Designing a minibinder against a Rhizobiaceae DUF2190 family protein

This site on a DUF2190 family protein from Rhizobiaceae posed a problem of mixed chemistry. Its helical surface was rich in leucine and other nonpolar side chains, while charged groups lay on the helix and neighboring strands. Covering such a surface displaces water, which is costly for any charge left without a partner.

Target sequence: MIDYGGLLLAPLYDVYGVPAILTLDDIDATTADLTAIDKTAGVAVGDNIAVGTVEPGAVIRLSELIAAGLTRESLDGATITFSGNVWRVASHHPKPVPSGEAAGEIILILELQ

Starting binder, 66 residues: HNALARYMYEGRNPYANPELRRIIAEALHEVVDENPGFTPGDYDTLPDLDYMASRIKERVLEKLAQ

Here is the predicted structure of the unmutated complex.
Amino acid sequence: MIDYGGLLLAPLYDVYGVPAILTLDDIDATTADLTAIDKTAGVAVGDNIAVGTVEPGAVIRLSELIAAGLTRESLDGATITFSGNVWRVASHHPKPVPSGEAAGEIILILELQ
Amino acid sequence: HNALARYMYEGRNPYANPELRRIIAEALHEVVDENPGFTPGDYDTLPDLDYMASRIKERVLEKLAQ
């Protein structure tokens, strides 16, 4: 059995991820620390955004939300801050790994705030 | 040195062990470099997740056997 969390995702995020702060849309503005794969730096600003348009995004792990006592629905209306920018989570989409849904990731579509 | 097997037997995350973490991160970096079709955060490209995880496991076992 392959441990996707320990042998793929954890090292992948450690090597390629950036520290991020998730801020919920609740009365207390609850925060959670997590690691995100930054898909905003590859947005086609330098590659003629009108031709090869890829919306700004990020990828996070569901396991980090669960560890913070959160769910994927906690992302509704949330913001995520990384690399000096605050991004609004416009939508979020699960991306399971082959061995299990709980070990999967979440694709975030972002809007600069 | 079978630290990976010990962690799996105990049900622990092997990446939480500092010695294994360095070895696993090195193995991942090497496997990603060998597979330019794999982009972190984009799993619709080849090779797929199962292949990458298996290659990383093999590389870790090779490094532990040294």
């Amino acid at each position: 059995m392959i441990d996707y969390g320990g042998l793929l995702l954890a090292p992948l995020y450690d090597v390629y991820g950036v520290p991020a702060i998730l801020t919920l849309d609740d009365i207390d503005a609850t925060t959670a620390d997590l690691t995100a794969i930054d898909k905003t730096a590859g947005v086609a600003v330098g590659d003629n955004i009108a031709v090869g348009t890829v919306e700004p995004g990020a990828v996070i792990r569901l396991s980090e939300l669960i560890a913070a006592g959160l769910t994927r629905e906690s992302l509704d209306g949330a913001t995520i801050t990384f690399s000096g920018n605050v991004w609004r989570v416009a939508s979020h989409h699960p991306k399971p790994v082959p061995s299990g849904e709980a070990a999967g990731e979440i694709i975030l579509i972002l809007e600069l705030q | 040195h079978n630290a990976l097997a010990r962690y799996m037997y105990e049900g622990r995350n092997p990446y939480a062990n500092p010695e294994l973490r360095r070895i696993i991160a090195e193995a991942l970096h090497e496997v990603v470099d060998e597979n330019p079709g794999f982009t972190p955060g984009d799993y619709d490209t080849l090779p797929d997740l199962d292949y990458m995880a298996s290659r990383i496991k093999e590389r870790v076992l090779e490094k532990l056997a040294q």

Every structure and outcome here reflects how a predictive model saw the interface, and none was measured in a lab.

The first candidate, I24K/G41Y/D44L, had lower predicted affinity than the start. Binder Ile24, on helix 2, had rested against target Leu7 and Pro11, while loop residue Asp44 paired with target Lys95. The variant could not be placed reliably. A charge facing nonpolar residues was one plausible cause, but the three edits were not separated.

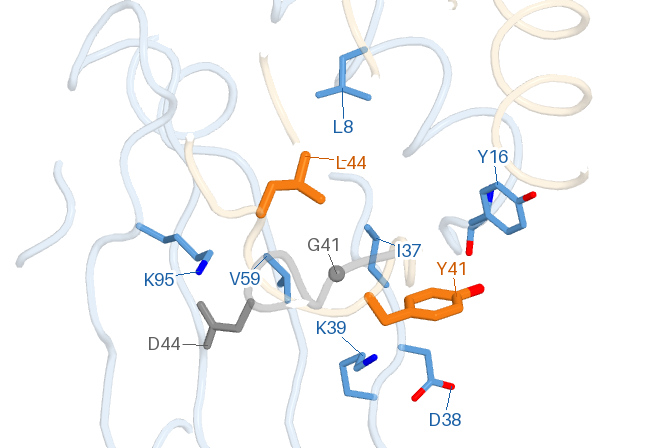
G41Y/D44L laid onto the earlier design's pose near target Ile37, Lys39 and Lys95, with old side chains gray, new ones orange and target residues blue. Each close-up shows one of several predicted models, with close polar atoms joined by dashes; the text goes by what most predictions agree on, which may be fewer bonds.

A25K/D50K raised predicted affinity greatly and became the running best. On helix 2, Ala25 had hardly reached the target, whereas Lys25 lay against target Val15 and formed a salt bridge with target Asp14, replacing one from binder Arg21. Lysine's hydrocarbon stem and charged tip probably suited that boundary. On helix 3, Lys50 gave up a hydrogen bond to target Tyr4, and its share in the outcome was unknown.

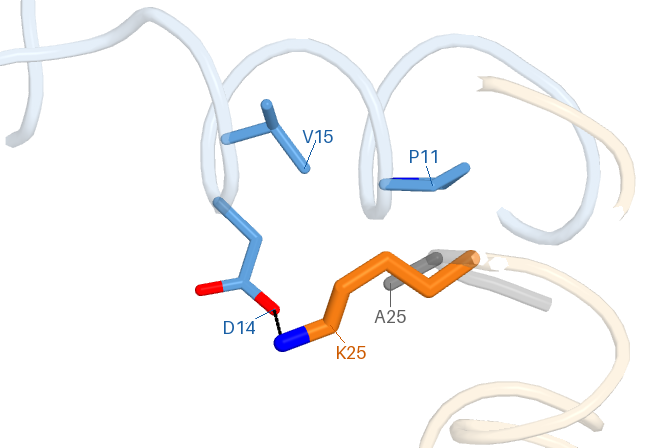
A25K beside target Pro11, Asp14 and Val15.

G41E/L49Y was predicted to be harmful. On helix 3, Tyr49 kept leucine's contact with target Leu8, added Tyr4 and Val97, and hydrogen-bonded to Glu105. In the binder loop, Glu41 gained a backbone hydrogen bond to target Lys39 as Pro40 lost one, and binder Ala53 left target Leu8. These trades did not clearly explain the decline.

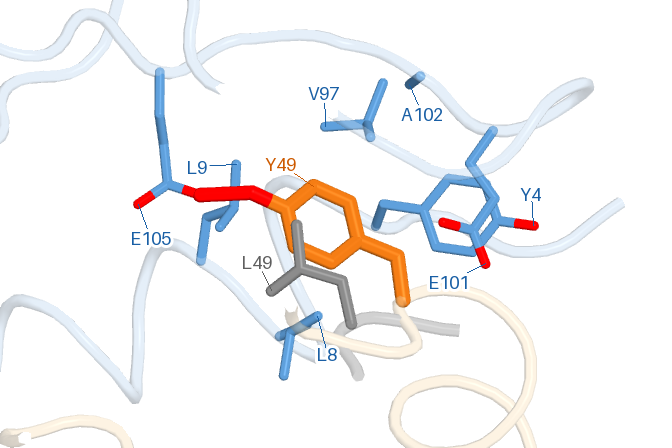
L49Y among target Tyr4, Leu8, Val97 and Glu105.

With V32M/A53Y/I56F, predicted affinity was far lower. Met32 on helix 2 reached target Tyr16, and the new rings on helix 3 retained the old contacts with target Tyr4, Leu7 and Leu8. However, binder Phe38 lost target Leu12 and binder Leu49 lost target Leu8, suggesting that the extra bulk disturbed packing elsewhere.

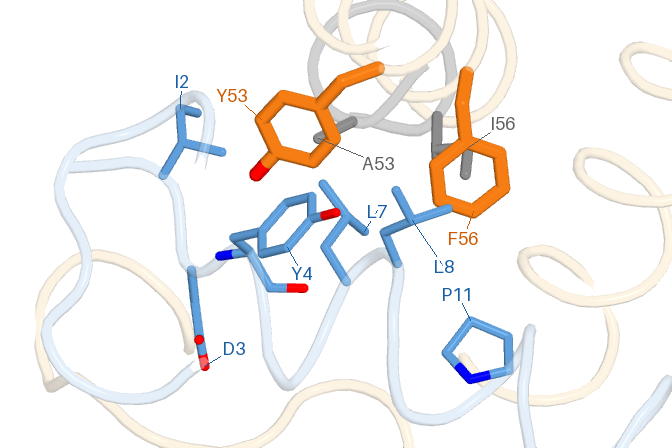
A53Y/I56F near target Tyr4, Leu7 and Leu8.

I24F/D42Y/S54Y was predicted to be very harmful, and no trustworthy arrangement of the complex emerged. Binder Asp42 and Ser54 had only grazed the target, while Ile24 had been seated against target Leu7 and Pro11. A ring may have fitted that spot poorly, though either tyrosine could have contributed.

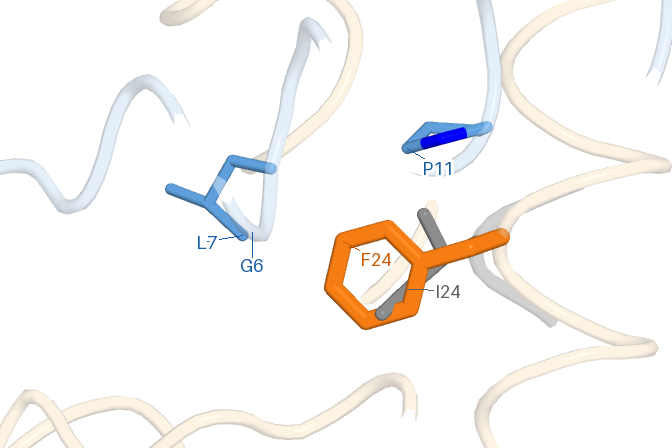
I24F with target Gly6, Leu7 and Pro11.

The loop edits Y15F/P40Y lowered predicted affinity sharply. Both new residues kept their predecessors' packing partners, but Phe15 lacked the hydroxyl for bonding to target Asp14, and Tyr40 lost the backbone hydrogen bond to target Lys39. Those polar links, or proline's rigidity, may have mattered more than the returning salt bridge from binder Arg21.

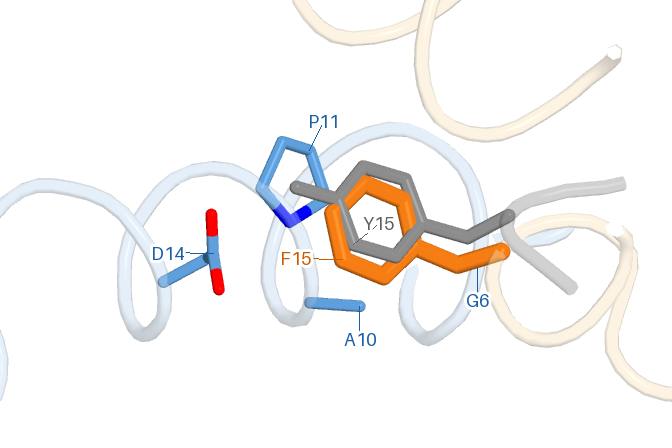
Y15F next to target Ala10, Pro11 and Asp14.

For I24L/K57G, predicted affinity was lower. Leu24 met target Leu7 and Pro11 as isoleucine had, but removing the Lys57 side chain from helix 3 nearly erased its contact with target Leu7. Glycine also tends to destabilize helices, although the altered shape at binder position 24 could not be excluded as a cause.

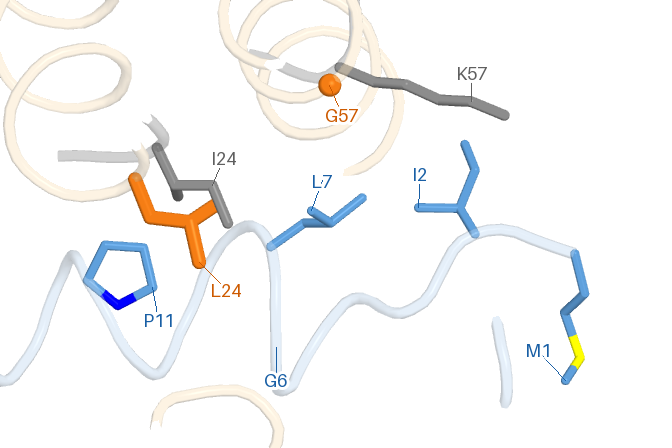
I24L/K57G around target Leu7 and Pro11.

L4V/I56Q was predicted to be harmless but brought no gain, so it was not kept. Binder position 4, on helix 1, stayed peripheral. Gln56 surrendered isoleucine's contact with target Leu8 and hydrogen-bonded to the backbone of target Leu7. Binder Met52 picked up Leu8, perhaps compensating.

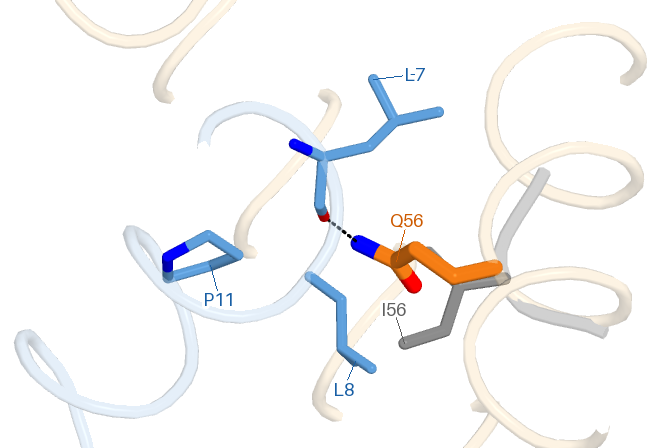
I56Q alongside target Leu7, Leu8 and Pro11.

L28F gave higher predicted affinity and joined A25K/D50K in the running best. On helix 2, Leu28 had covered target Pro11, Leu12 and Val15, and Phe28 extended that coverage to Tyr16. Binder Leu49 also gained target Val97 and Pro98. This lone edit earned the credit, probably because the broader ring filled the nonpolar patch better.

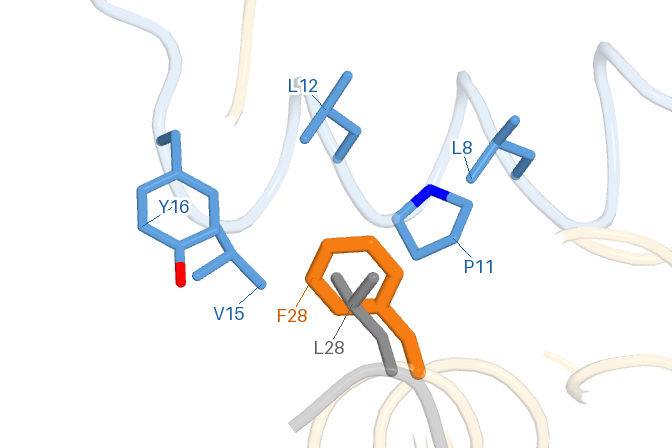
L28F facing target Pro11, Leu12, Val15 and Tyr16.

G41E/S54Q left predicted affinity about the same and was set aside. Glu41 only brushed target Lys39, while Gln54 on helix 3 reached target Ile2. That addition may have been offset as binder Pro40 lost target Leu12 and binder Tyr43 lost target Lys95.

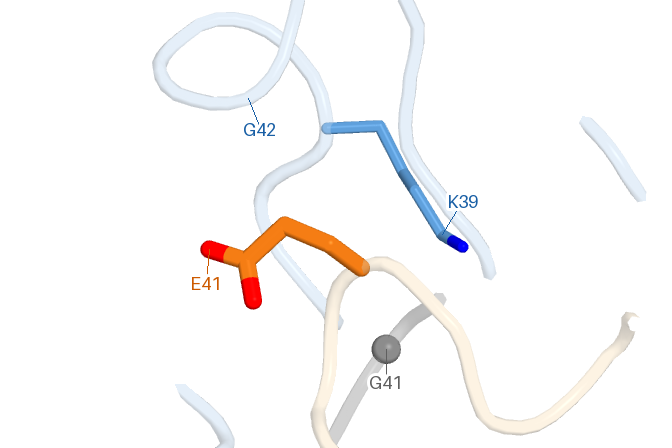
G41E near target Lys39 and Gly42, with the old binder laid onto the new pose.

Predicted affinity fell steeply with R12N/I24Y/K57I, which had no dependable modelled placement. Binder Arg12, in a loop, had made no consistent target contact, whereas Ile24 and Lys57 had both touched target Leu7. The result again suggested that a ring fitted poorly at position 24, without isolating that edit.

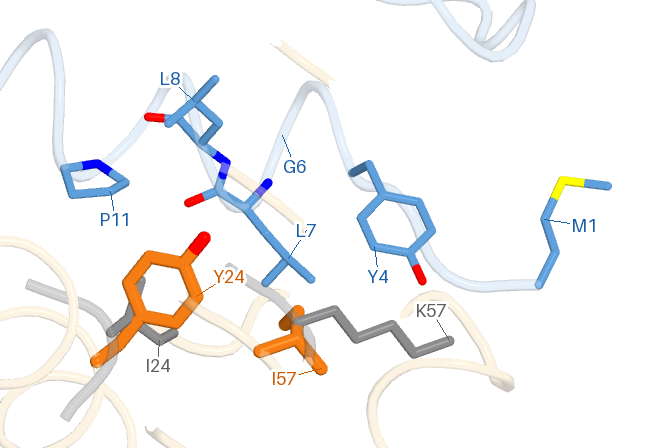
I24Y/K57I with target Gly6, Leu7, Leu8 and Pro11.

The charge reversal D44K was predicted to be neutral and was not carried forward. It removed the salt bridge to target Lys95, but binder Asp42 gained a backbone hydrogen bond to that lysine. Binder Tyr43 traded target Leu12, Lys95 and Glu105 for Ile107. The loop apparently had more than one comparable arrangement.

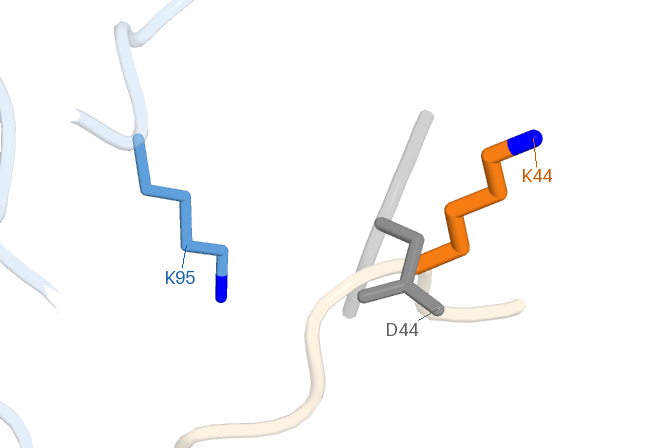
D44K and target Lys95.

H29L/D42S/L49Y was predicted to be helpful, and all three edits entered the running best. Tyr49 kept leucine's contacts with target Leu8, Val97 and Pro98, added Leu9, and hydrogen-bonded to Lys95 and Glu105, while binder Tyr43 shifted to target Ile107. Ser42 made a backbone hydrogen bond to target Lys95, and Leu29 on helix 2 replaced histidine against target Val15. Because L49Y had also appeared in a losing candidate, any benefit probably depended on the residues accompanying it.

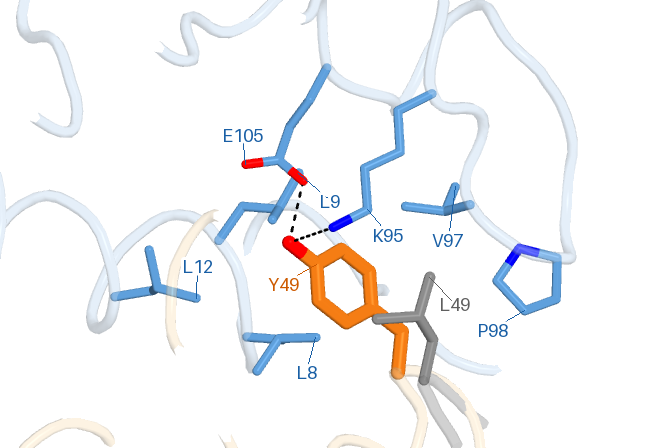
L49Y amid target Leu8, Leu9, Lys95, Val97, Pro98 and Glu105.

Y15M/Y49M lowered predicted affinity. Met15 retained only target Ala10, losing Pro11 and Asp14. Met49 still touched target Leu8, Val97 and Pro98, but the hydrogen bonds to Lys95 and Glu105 were gone. At one or both positions, a flexible nonpolar chain seemed a poor substitute for a ring bearing a hydroxyl.

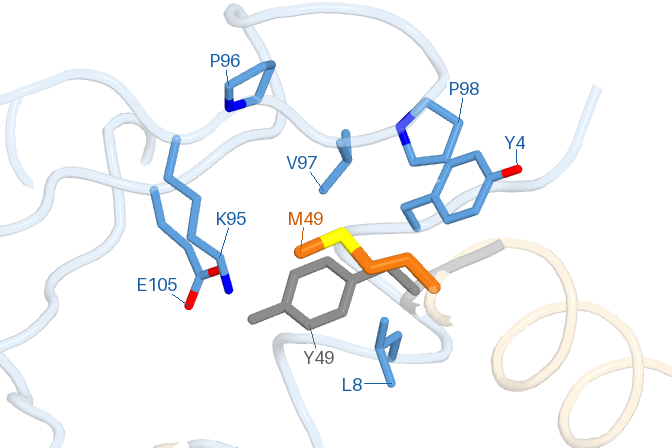
Y49M beside target Leu8, Lys95, Val97 and Glu105.

F28Y/Y43R came out with lower predicted affinity. Tyr28 had the same partners as phenylalanine, and Arg43 kept target Ile107 while adding a hydrogen bond to the backbone of target Glu55. The contacts did not explain the loss, though burying an unpaired hydroxyl at position 28 was one possibility.

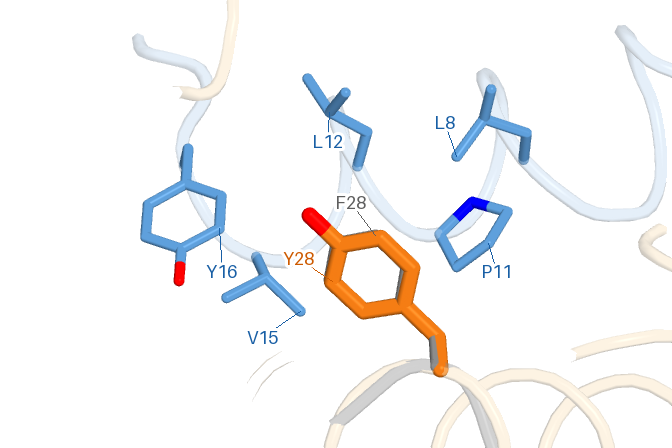
F28Y against target Leu8, Pro11, Leu12, Val15 and Tyr16.

S42W/A53V was predicted to be harmful. Trp42 reached target Lys39, Ile107 and Ile109, and Val53 added target Ile2 and Leu7. However, the backbone hydrogen bond to target Lys95 disappeared, binder Tyr43 left target Ile107, and binder Tyr49 no longer packed against Lys95. The larger side chains may have displaced better interactions than they supplied.

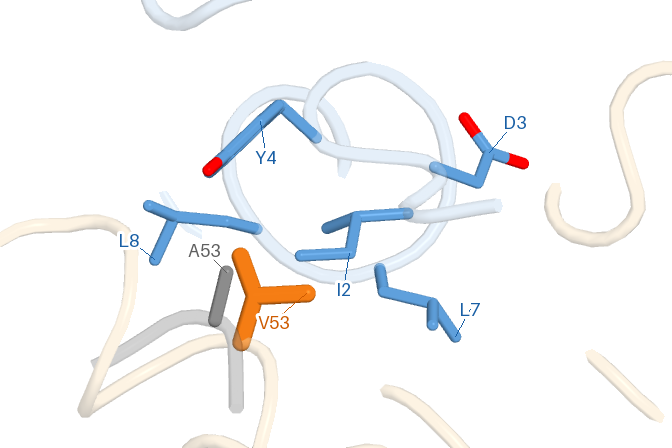
A53V near target Ile2, Tyr4, Leu7 and Leu8.

The best design overall carried A25K/L28F/H29L/D42S/L49Y/D50K. Its predicted affinity was far higher than that of the start, and its interface was modelled with confidence.

Final sequence: HNALARYMYEGRNPYANPELRRIIKEAFLEVVDENPGFTPGSYDTLPDYKYMASRIKERVLEKLAQ

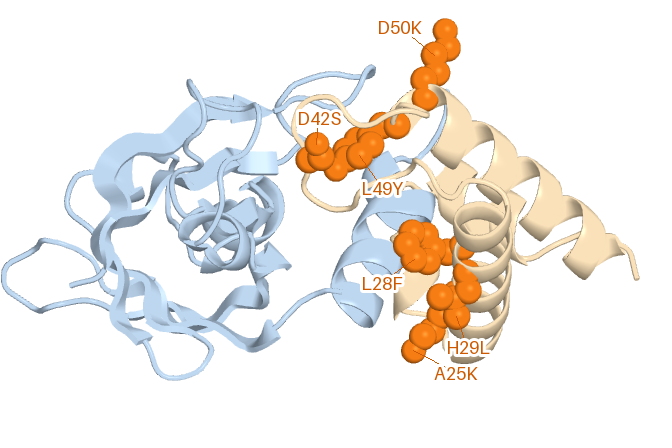
The whole final complex, with the target pale blue, the binder pale orange and side chains that differ from the start as orange spheres.

The predictions favored nonpolar coverage of the target helix from Leu7 to Tyr16. Binder Phe28 had the clearest support, accompanied by aliphatic Ile24, Leu29 and Ile56, a small Ala53, and Phe38 and Pro40 in the loop. Around that core, they favored side chains that combined packing with a polar bond: binder Tyr15 and Lys25 at target Asp14, and, in the right context, Tyr49 at target Lys95 and Glu105. Backbone hydrogen bonds from binder Pro40 and Ser42 tied the loop to target Lys39 and Lys95, whereas the salt bridge from binder Asp44 appeared dispensable.

On the binder, the predictions argued against charged or aromatic residues at 24, extra bulk at 53, a hydroxyl at 28, glycine at 57, and replacing Tyr15 or Pro40. Each of those cautions came from combined edits, so none established the cost of a single substitution.